# A nanobody against a Frigoribacterium DUF2218 protein, residue by residue

An arginine projects from a helix of the DUF2218 domain-containing protein from Frigoribacterium, one turn away from a phenylalanine and a tryptophan. That helix and a neighboring strand formed the site for the nanobody variants compared here. All structures and outcomes were computed rather than measured, so every effect on binding is a prediction.

Target sequence: MITATATVHTAHDAAGLFWLSRRLLSEHVAARVDEGQYLVQLADAGTVLLTETPEMLRFDVVVRDELSARRTRRALSAALHRLSPGAVSAMTWQVDALGSEPLPA

Starting nanobody: EVQLVESGGGLVQPGRSLTLSCAASGFTSDSDTTGWYRQAPGKQRELVAAIDDRGTGYADSVKGRFTISRDNAKNSIYLQMNSLRPEDTALYYCARERDPLGEPIKWVWGQGTQVTVSS

Residues are numbered sequentially along each chain, with no antibody numbering scheme. In the starting model, the target's arginine, R22, formed a hydrogen bond with the nanobody's T33 and a salt bridge with its E97. CDR2 covered target F18 and W19, framework residue L47 lay against the same helix, and CDR3 ran alongside the target strand from A30 to V33.

Each variant was made from the best design so far, called the template, and compared with it. All mutations were in the nanobody.

## CDR2 and the target helix

D52Y put a tyrosine in place of a CDR2 aspartate that rested against target F18. The variant was expected to be a weaker binder than the starting design. Its model gave no reliable placement on the target, so the reason is an inference: although aromatic rings often pack well together, the space beside F18 may have been too tight for another.

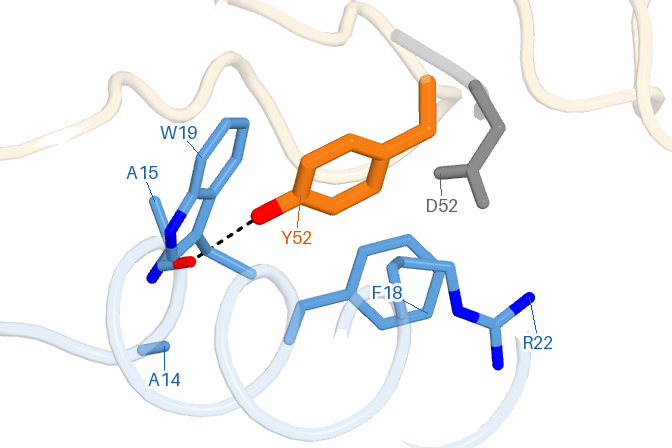
D52Y is shown with the old side chain in gray, the new one in orange and target residues, including F18, W19 and R22, in blue. Here and below, any dashes link polar atoms that lie close in one sampled model; the description keeps to bonds found in a majority of the models.

R54A shortened a CDR2 arginine with mixed surroundings, a salt bridge to target E52 and a like charge nearby in target R22. This too was expected to give a weaker binder. The new contacts were uncertain, but alanine cannot pair with E52, and that attraction may have been worth more than any relief from repulsion.

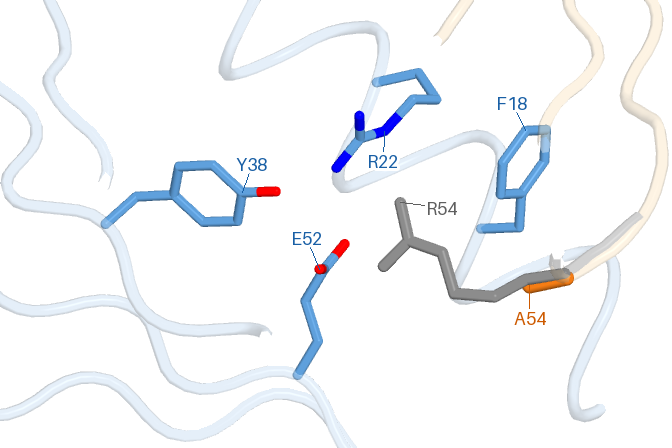
R54A is shown with the variant laid onto the template's pose, near target F18, R22, Y38 and E52.

Y58E replaced a tyrosine that only grazed target W19 with a negatively charged glutamate. Predicted binding was about the same, and the template was kept. The variant could not be placed with confidence, though the result suggested that the tyrosine ring contributed little.

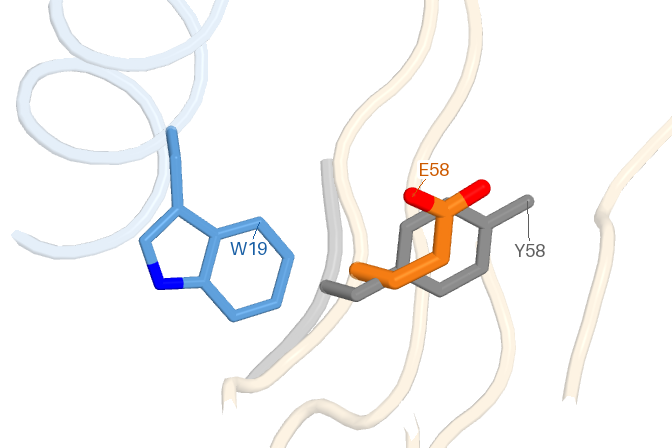
Y58E is shown beside target W19.

## The rim of the strand and the F18 patch

In CDR3, P100 made only glancing contact with target R32, and P100E put a glutamate there. The variant was expected to be neither a stronger nor a weaker binder. An acid near an arginine can form a salt bridge, but no dependable pose emerged to support one, and the proline stayed.

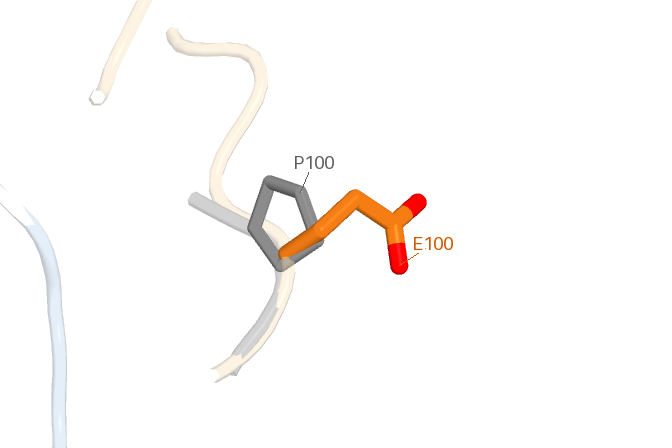
P100E is shown with no target residue close enough to be drawn.

G55A and P104I came together. G55 in CDR2 had brushed target F18, while P104 in CDR3 had skimmed target A30 and A31. The pair was expected to make a stronger binder, and it became the template. A55 now packed against F18, and I104 reached V29 in the target loop before the strand. Both added nonpolar contact, a plausible source of the gain, although this comparison alone could not divide the credit.

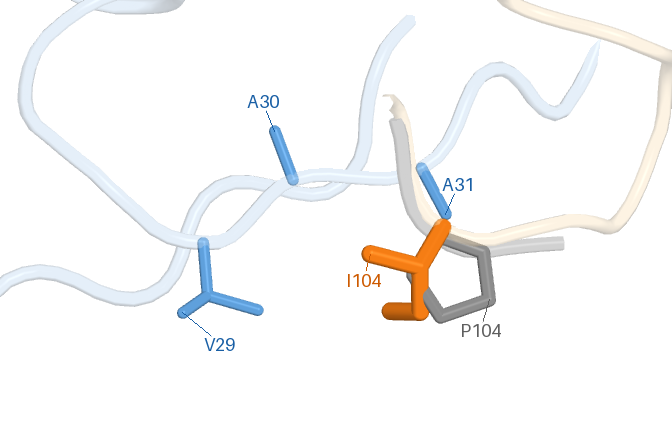
P104I is shown with target V29, A30 and A31.

A50W swapped a small CDR2 alanine, seated against target F18, for the largest side chain. A much weaker binder was expected, and the mutation was dropped. The model no longer settled on a pose. Position 50 faced the helix at close range, so an indole ring probably could not fit without pushing the proteins apart.

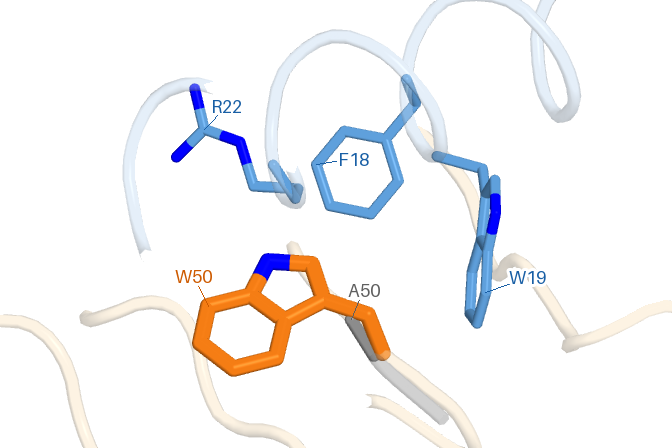
A50W is shown with target F18, W19 and R22.

## Around target R32 and the aromatic pair

T56Y and D99F introduced aromatic rings into CDR2 and CDR3. T56 had lightly touched target A15 and F18, whereas D99 had packed against target R32 and held it through a salt bridge and a backbone hydrogen bond. The variant was expected to be a weaker binder and was set aside. Its geometry was unresolved. Either ring might have crowded the interface, and neither could be blamed separately.

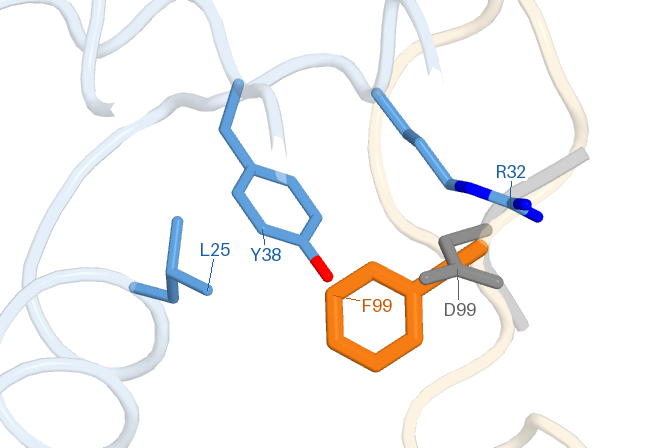
D99F is shown with target L25, R32 and Y38.

Y58F removed just the hydroxyl from the tyrosine at the edge of target W19. Expected binding hardly moved, so Y58 remained. The phenylalanine made the same marginal contact, and together with Y58E this suggested a peripheral position with little preference in chemistry.

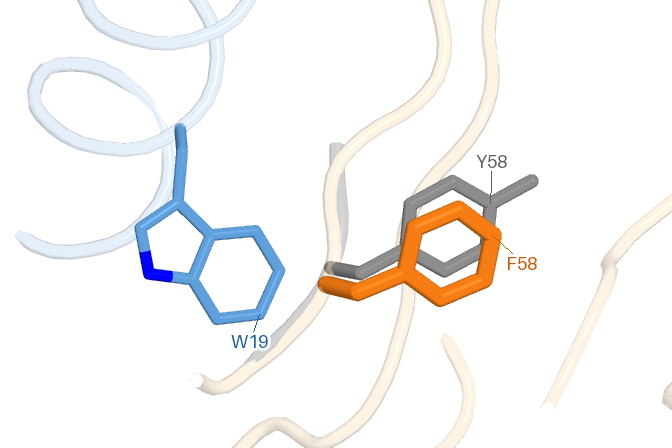
Y58F is shown next to target W19.

P100D placed a shorter acid at the proline that skirted target R32. The result was expected to be a comparable binder and was not carried forward. The aspartate scarcely reached R32 and formed no salt bridge. Opposite charges in the same neighborhood evidently did little without the geometry to pair.

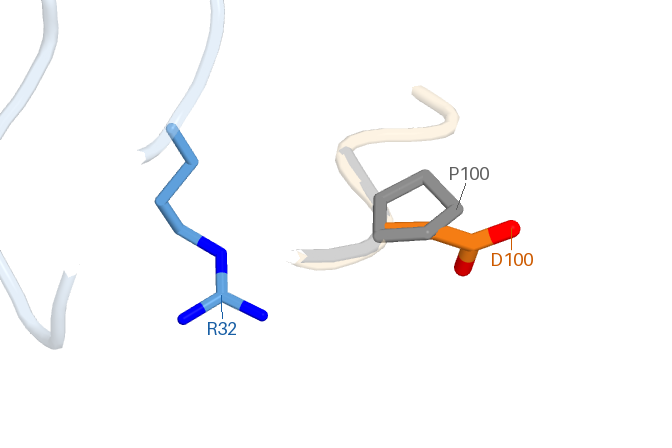
P100D is shown with target R32.

D52Y was tried again, now on the template carrying A55 and I104, where the aspartate still lay against target F18. This time the variant was expected to be a far weaker binder. It again lacked a trustworthy pose. A loss in both backgrounds pointed to the substitution itself, whether through added bulk, lost charge or both.

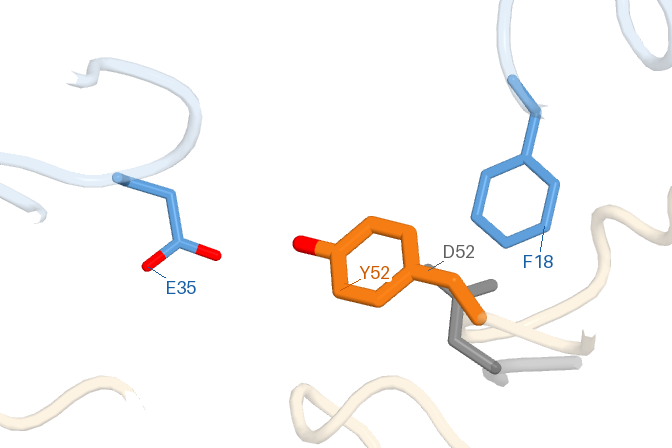
D52Y is shown with target F18 and E35.

## CDR3 along the target strand

L101G and E103V changed the middle of CDR3. L101 had packed against target R32 and V33, while E103 had only fleeting contact with target A30, A31 and R32. Together they were expected to produce a much weaker binder, and neither was kept. No clear arrangement was predicted. Glycine would remove the leucine's packing and could loosen the loop, but the valine may also have contributed.

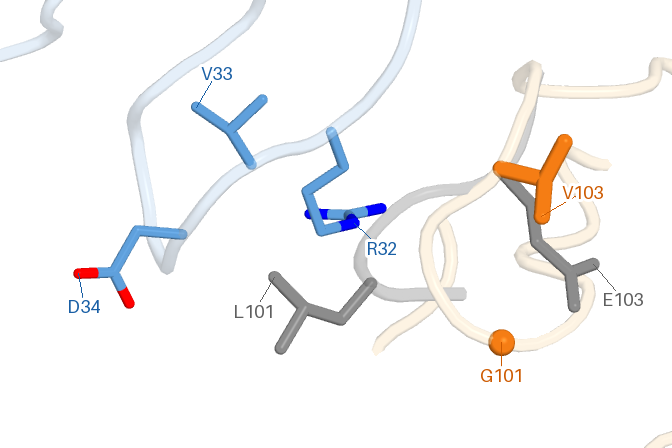
L101G and E103V are shown with target R32, V33 and D34.

L101H changed only the leucine lying on target R32 and V33. The histidine variant was expected to be a weaker binder, so leucine stayed. Its contacts could not be assigned reliably, but a flat, polar ring was probably a poor substitute for an aliphatic side chain against a valine and the hydrocarbon stem of an arginine.

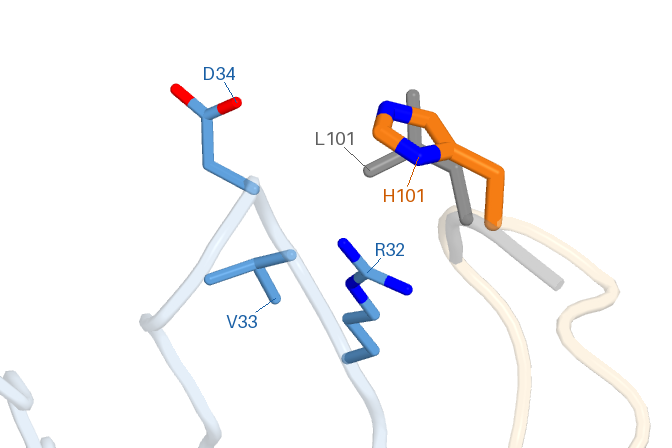
L101H is shown with target R32, V33 and D34.

## The helix from F18 to S26

A50V modestly enlarged the alanine facing target F18. The variant was expected to bind about as well as the template, which kept its alanine. Valine touched target W19 and R22 as well as F18, but elsewhere nanobody Y37 lost its packing against target S26, and nanobody I105 lost its packing against target L25. Gains at one part of the helix may have been offset at another.

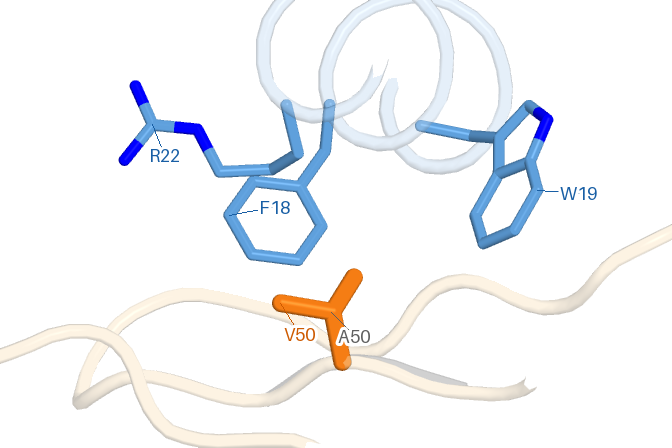
A50V is shown with target F18, W19 and R22.

W107Y exchanged a CDR3 tryptophan that leaned on target S26 for a tyrosine. This variant was expected to be a much stronger binder and became the new template. The tyrosine formed hydrogen bonds to the backbone of target L25 and S26. Carbonyl groups near the end of a helix often lack partners within it, and a hydroxyl at the tip of a rigid ring probably reached them in a way that tryptophan could not.

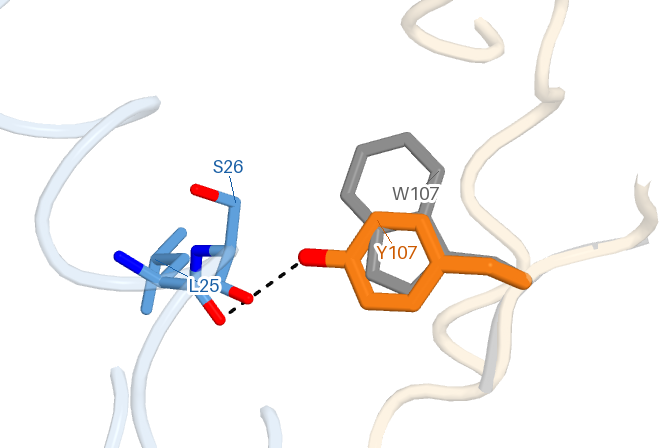
W107Y is shown with target L25 and S26.

A55G removed the methyl group that sat against target F18, restoring the starting glycine. Predicted binding was essentially unchanged, and A55 was retained. Glycine made little contact with F18, but nanobody R54 now packed against that ring, perhaps compensating. This hinted that P104I had supplied most of the earlier joint gain, although the template had since acquired Y107.

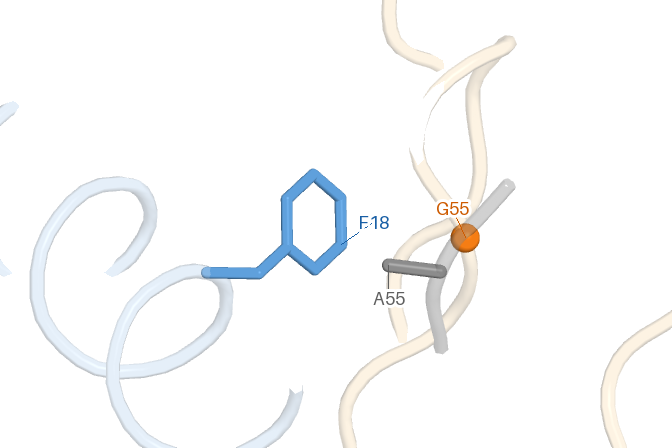
A55G is shown beside target F18.

A55G was then combined with R98L, pairing removal of the methyl on target F18 with replacement of a CDR3 arginine that had no persistent target contact. A binder of similar strength was expected, and the template stood. Nanobody R54 again lay against F18 as position 55 drew away, while L98 found no lasting partner. Position 98 appeared to matter little to the interface.

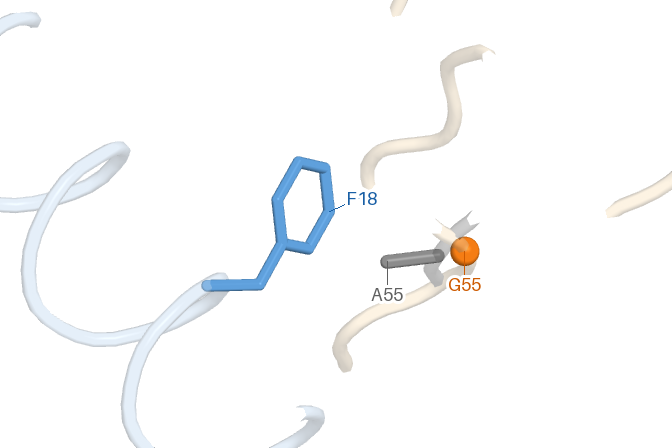
A55G, from the variant that also carried R98L, is shown with target F18.

A50R put a long, positively charged side chain in place of the alanine on target F18. The variant was expected to be a far weaker binder and was discarded. It had no well-defined pose, but crowding and repulsion from target R22 were both plausible. With valine tolerated and both tryptophan and arginine strongly disfavored, a size limit was the simplest reading of position 50.

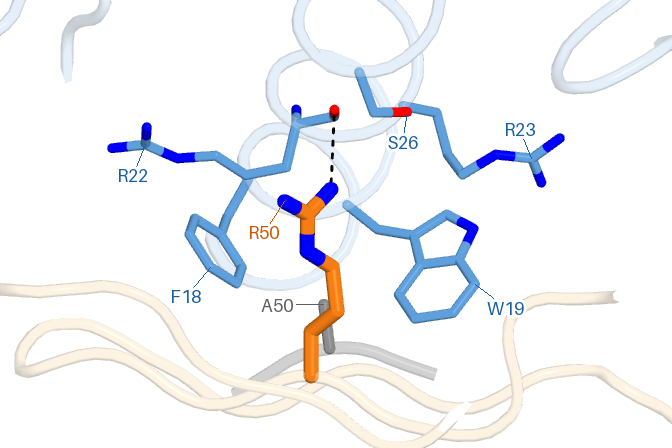
A50R is shown with target F18, W19, R22, R23 and S26.

## Beside target R32 and W19

D99S replaced a well-connected CDR3 aspartate with a small, neutral serine. In this template, D99 had a salt bridge, a backbone hydrogen bond and packing with target R32, plus a hydrogen bond to target Y38. The variant was expected to be a stronger binder and was adopted as the template.

Serine kept the packing and the backbone hydrogen bond while giving up the salt bridge and the bond to Y38. Elsewhere, nanobody E103 gained a backbone-to-backbone hydrogen bond with target R32, and nanobody D52 gained a salt bridge with target R22. The smaller residue may have let the loops settle more favorably, outweighing the contacts it lost.

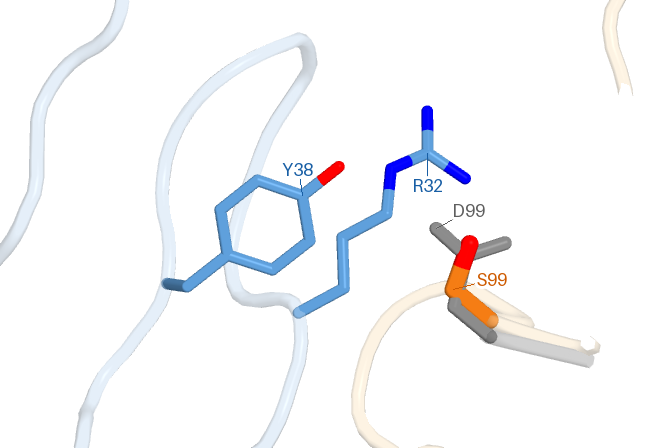
D99S is shown with target R32 and Y38.

A59G stripped the methyl group from a CDR2 alanine resting on target W19. Binding was expected to stay about level, and the mutation was not adopted. Glycine hardly touched W19, and nanobody Y107 lost its packing and hydrogen bond with target S26. The contacts did not explain why these losses cost so little.

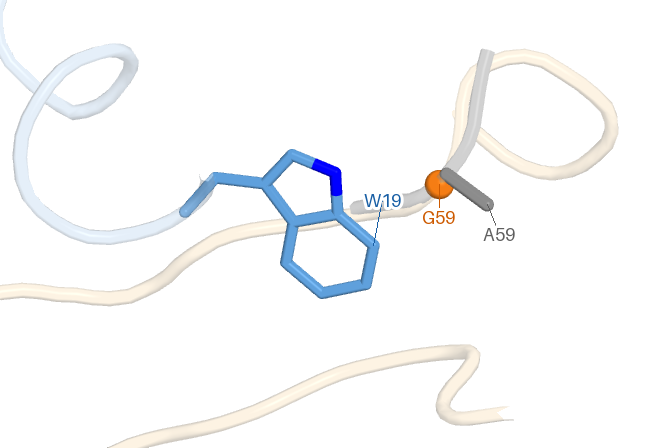
A59G is shown beside target W19.

## The whole interface

The best design overall carried G55A, D99S, P104I and W107Y. It was expected to be a much stronger binder than the starting nanobody, and its interface was modeled with moderate confidence.

Final sequence: EVQLVESGGGLVQPGRSLTLSCAASGFTSDSDTTGWYRQAPGKQRELVAAIDDRATGYADSVKGRFTISRDNAKNSIYLQMNSLRPEDTALYYCARERSPLGEIIKYVWGQGTQVTVSS

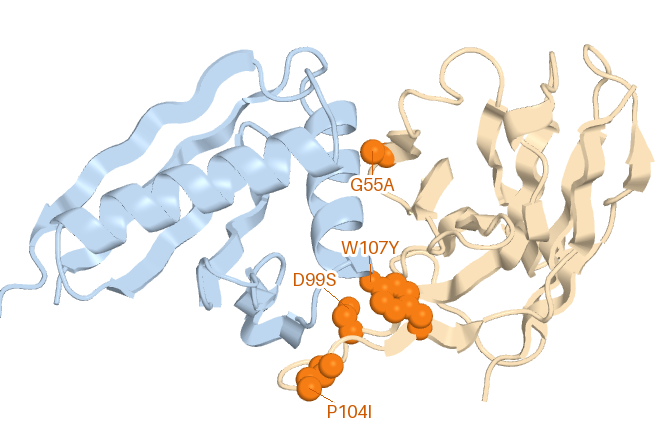
The final complex is shown with the target in pale blue, the nanobody in pale orange and the side chains that differ from the start as orange spheres.

Along the target helix, the predictions favored compact side chains against F18 and W19, with polar partners around R22. On the nanobody, that meant alanine or valine at 50, and T33, D52 and E97 engaging the arginine. R54 paired with target E52, while framework residues Y37 and L47 added packing. The clearest single gain came from tyrosine at 107, hydrogen bonded to the backbone of target L25 and S26.

Along the target strand, the favored design used the backbone of nanobody G102, E103 and I105 to pair with target R32 and A30. Aliphatic side chains flanked this pairing: L101 on target V33 and D34, I104 on target V29, and I105 on target L25, A30 and Y38. At position 99, serine was preferred to aspartate despite the positive charge of target R32.

The changes tried at nanobody positions 58, 59, 98 and 100 made little predicted difference, as did the choice of alanine or glycine at 55. The predictions argued against large side chains at 50, tyrosine at 52, trimming R54 to alanine and histidine at 101, and also against the combinations of T56Y with D99F and L101G with E103V.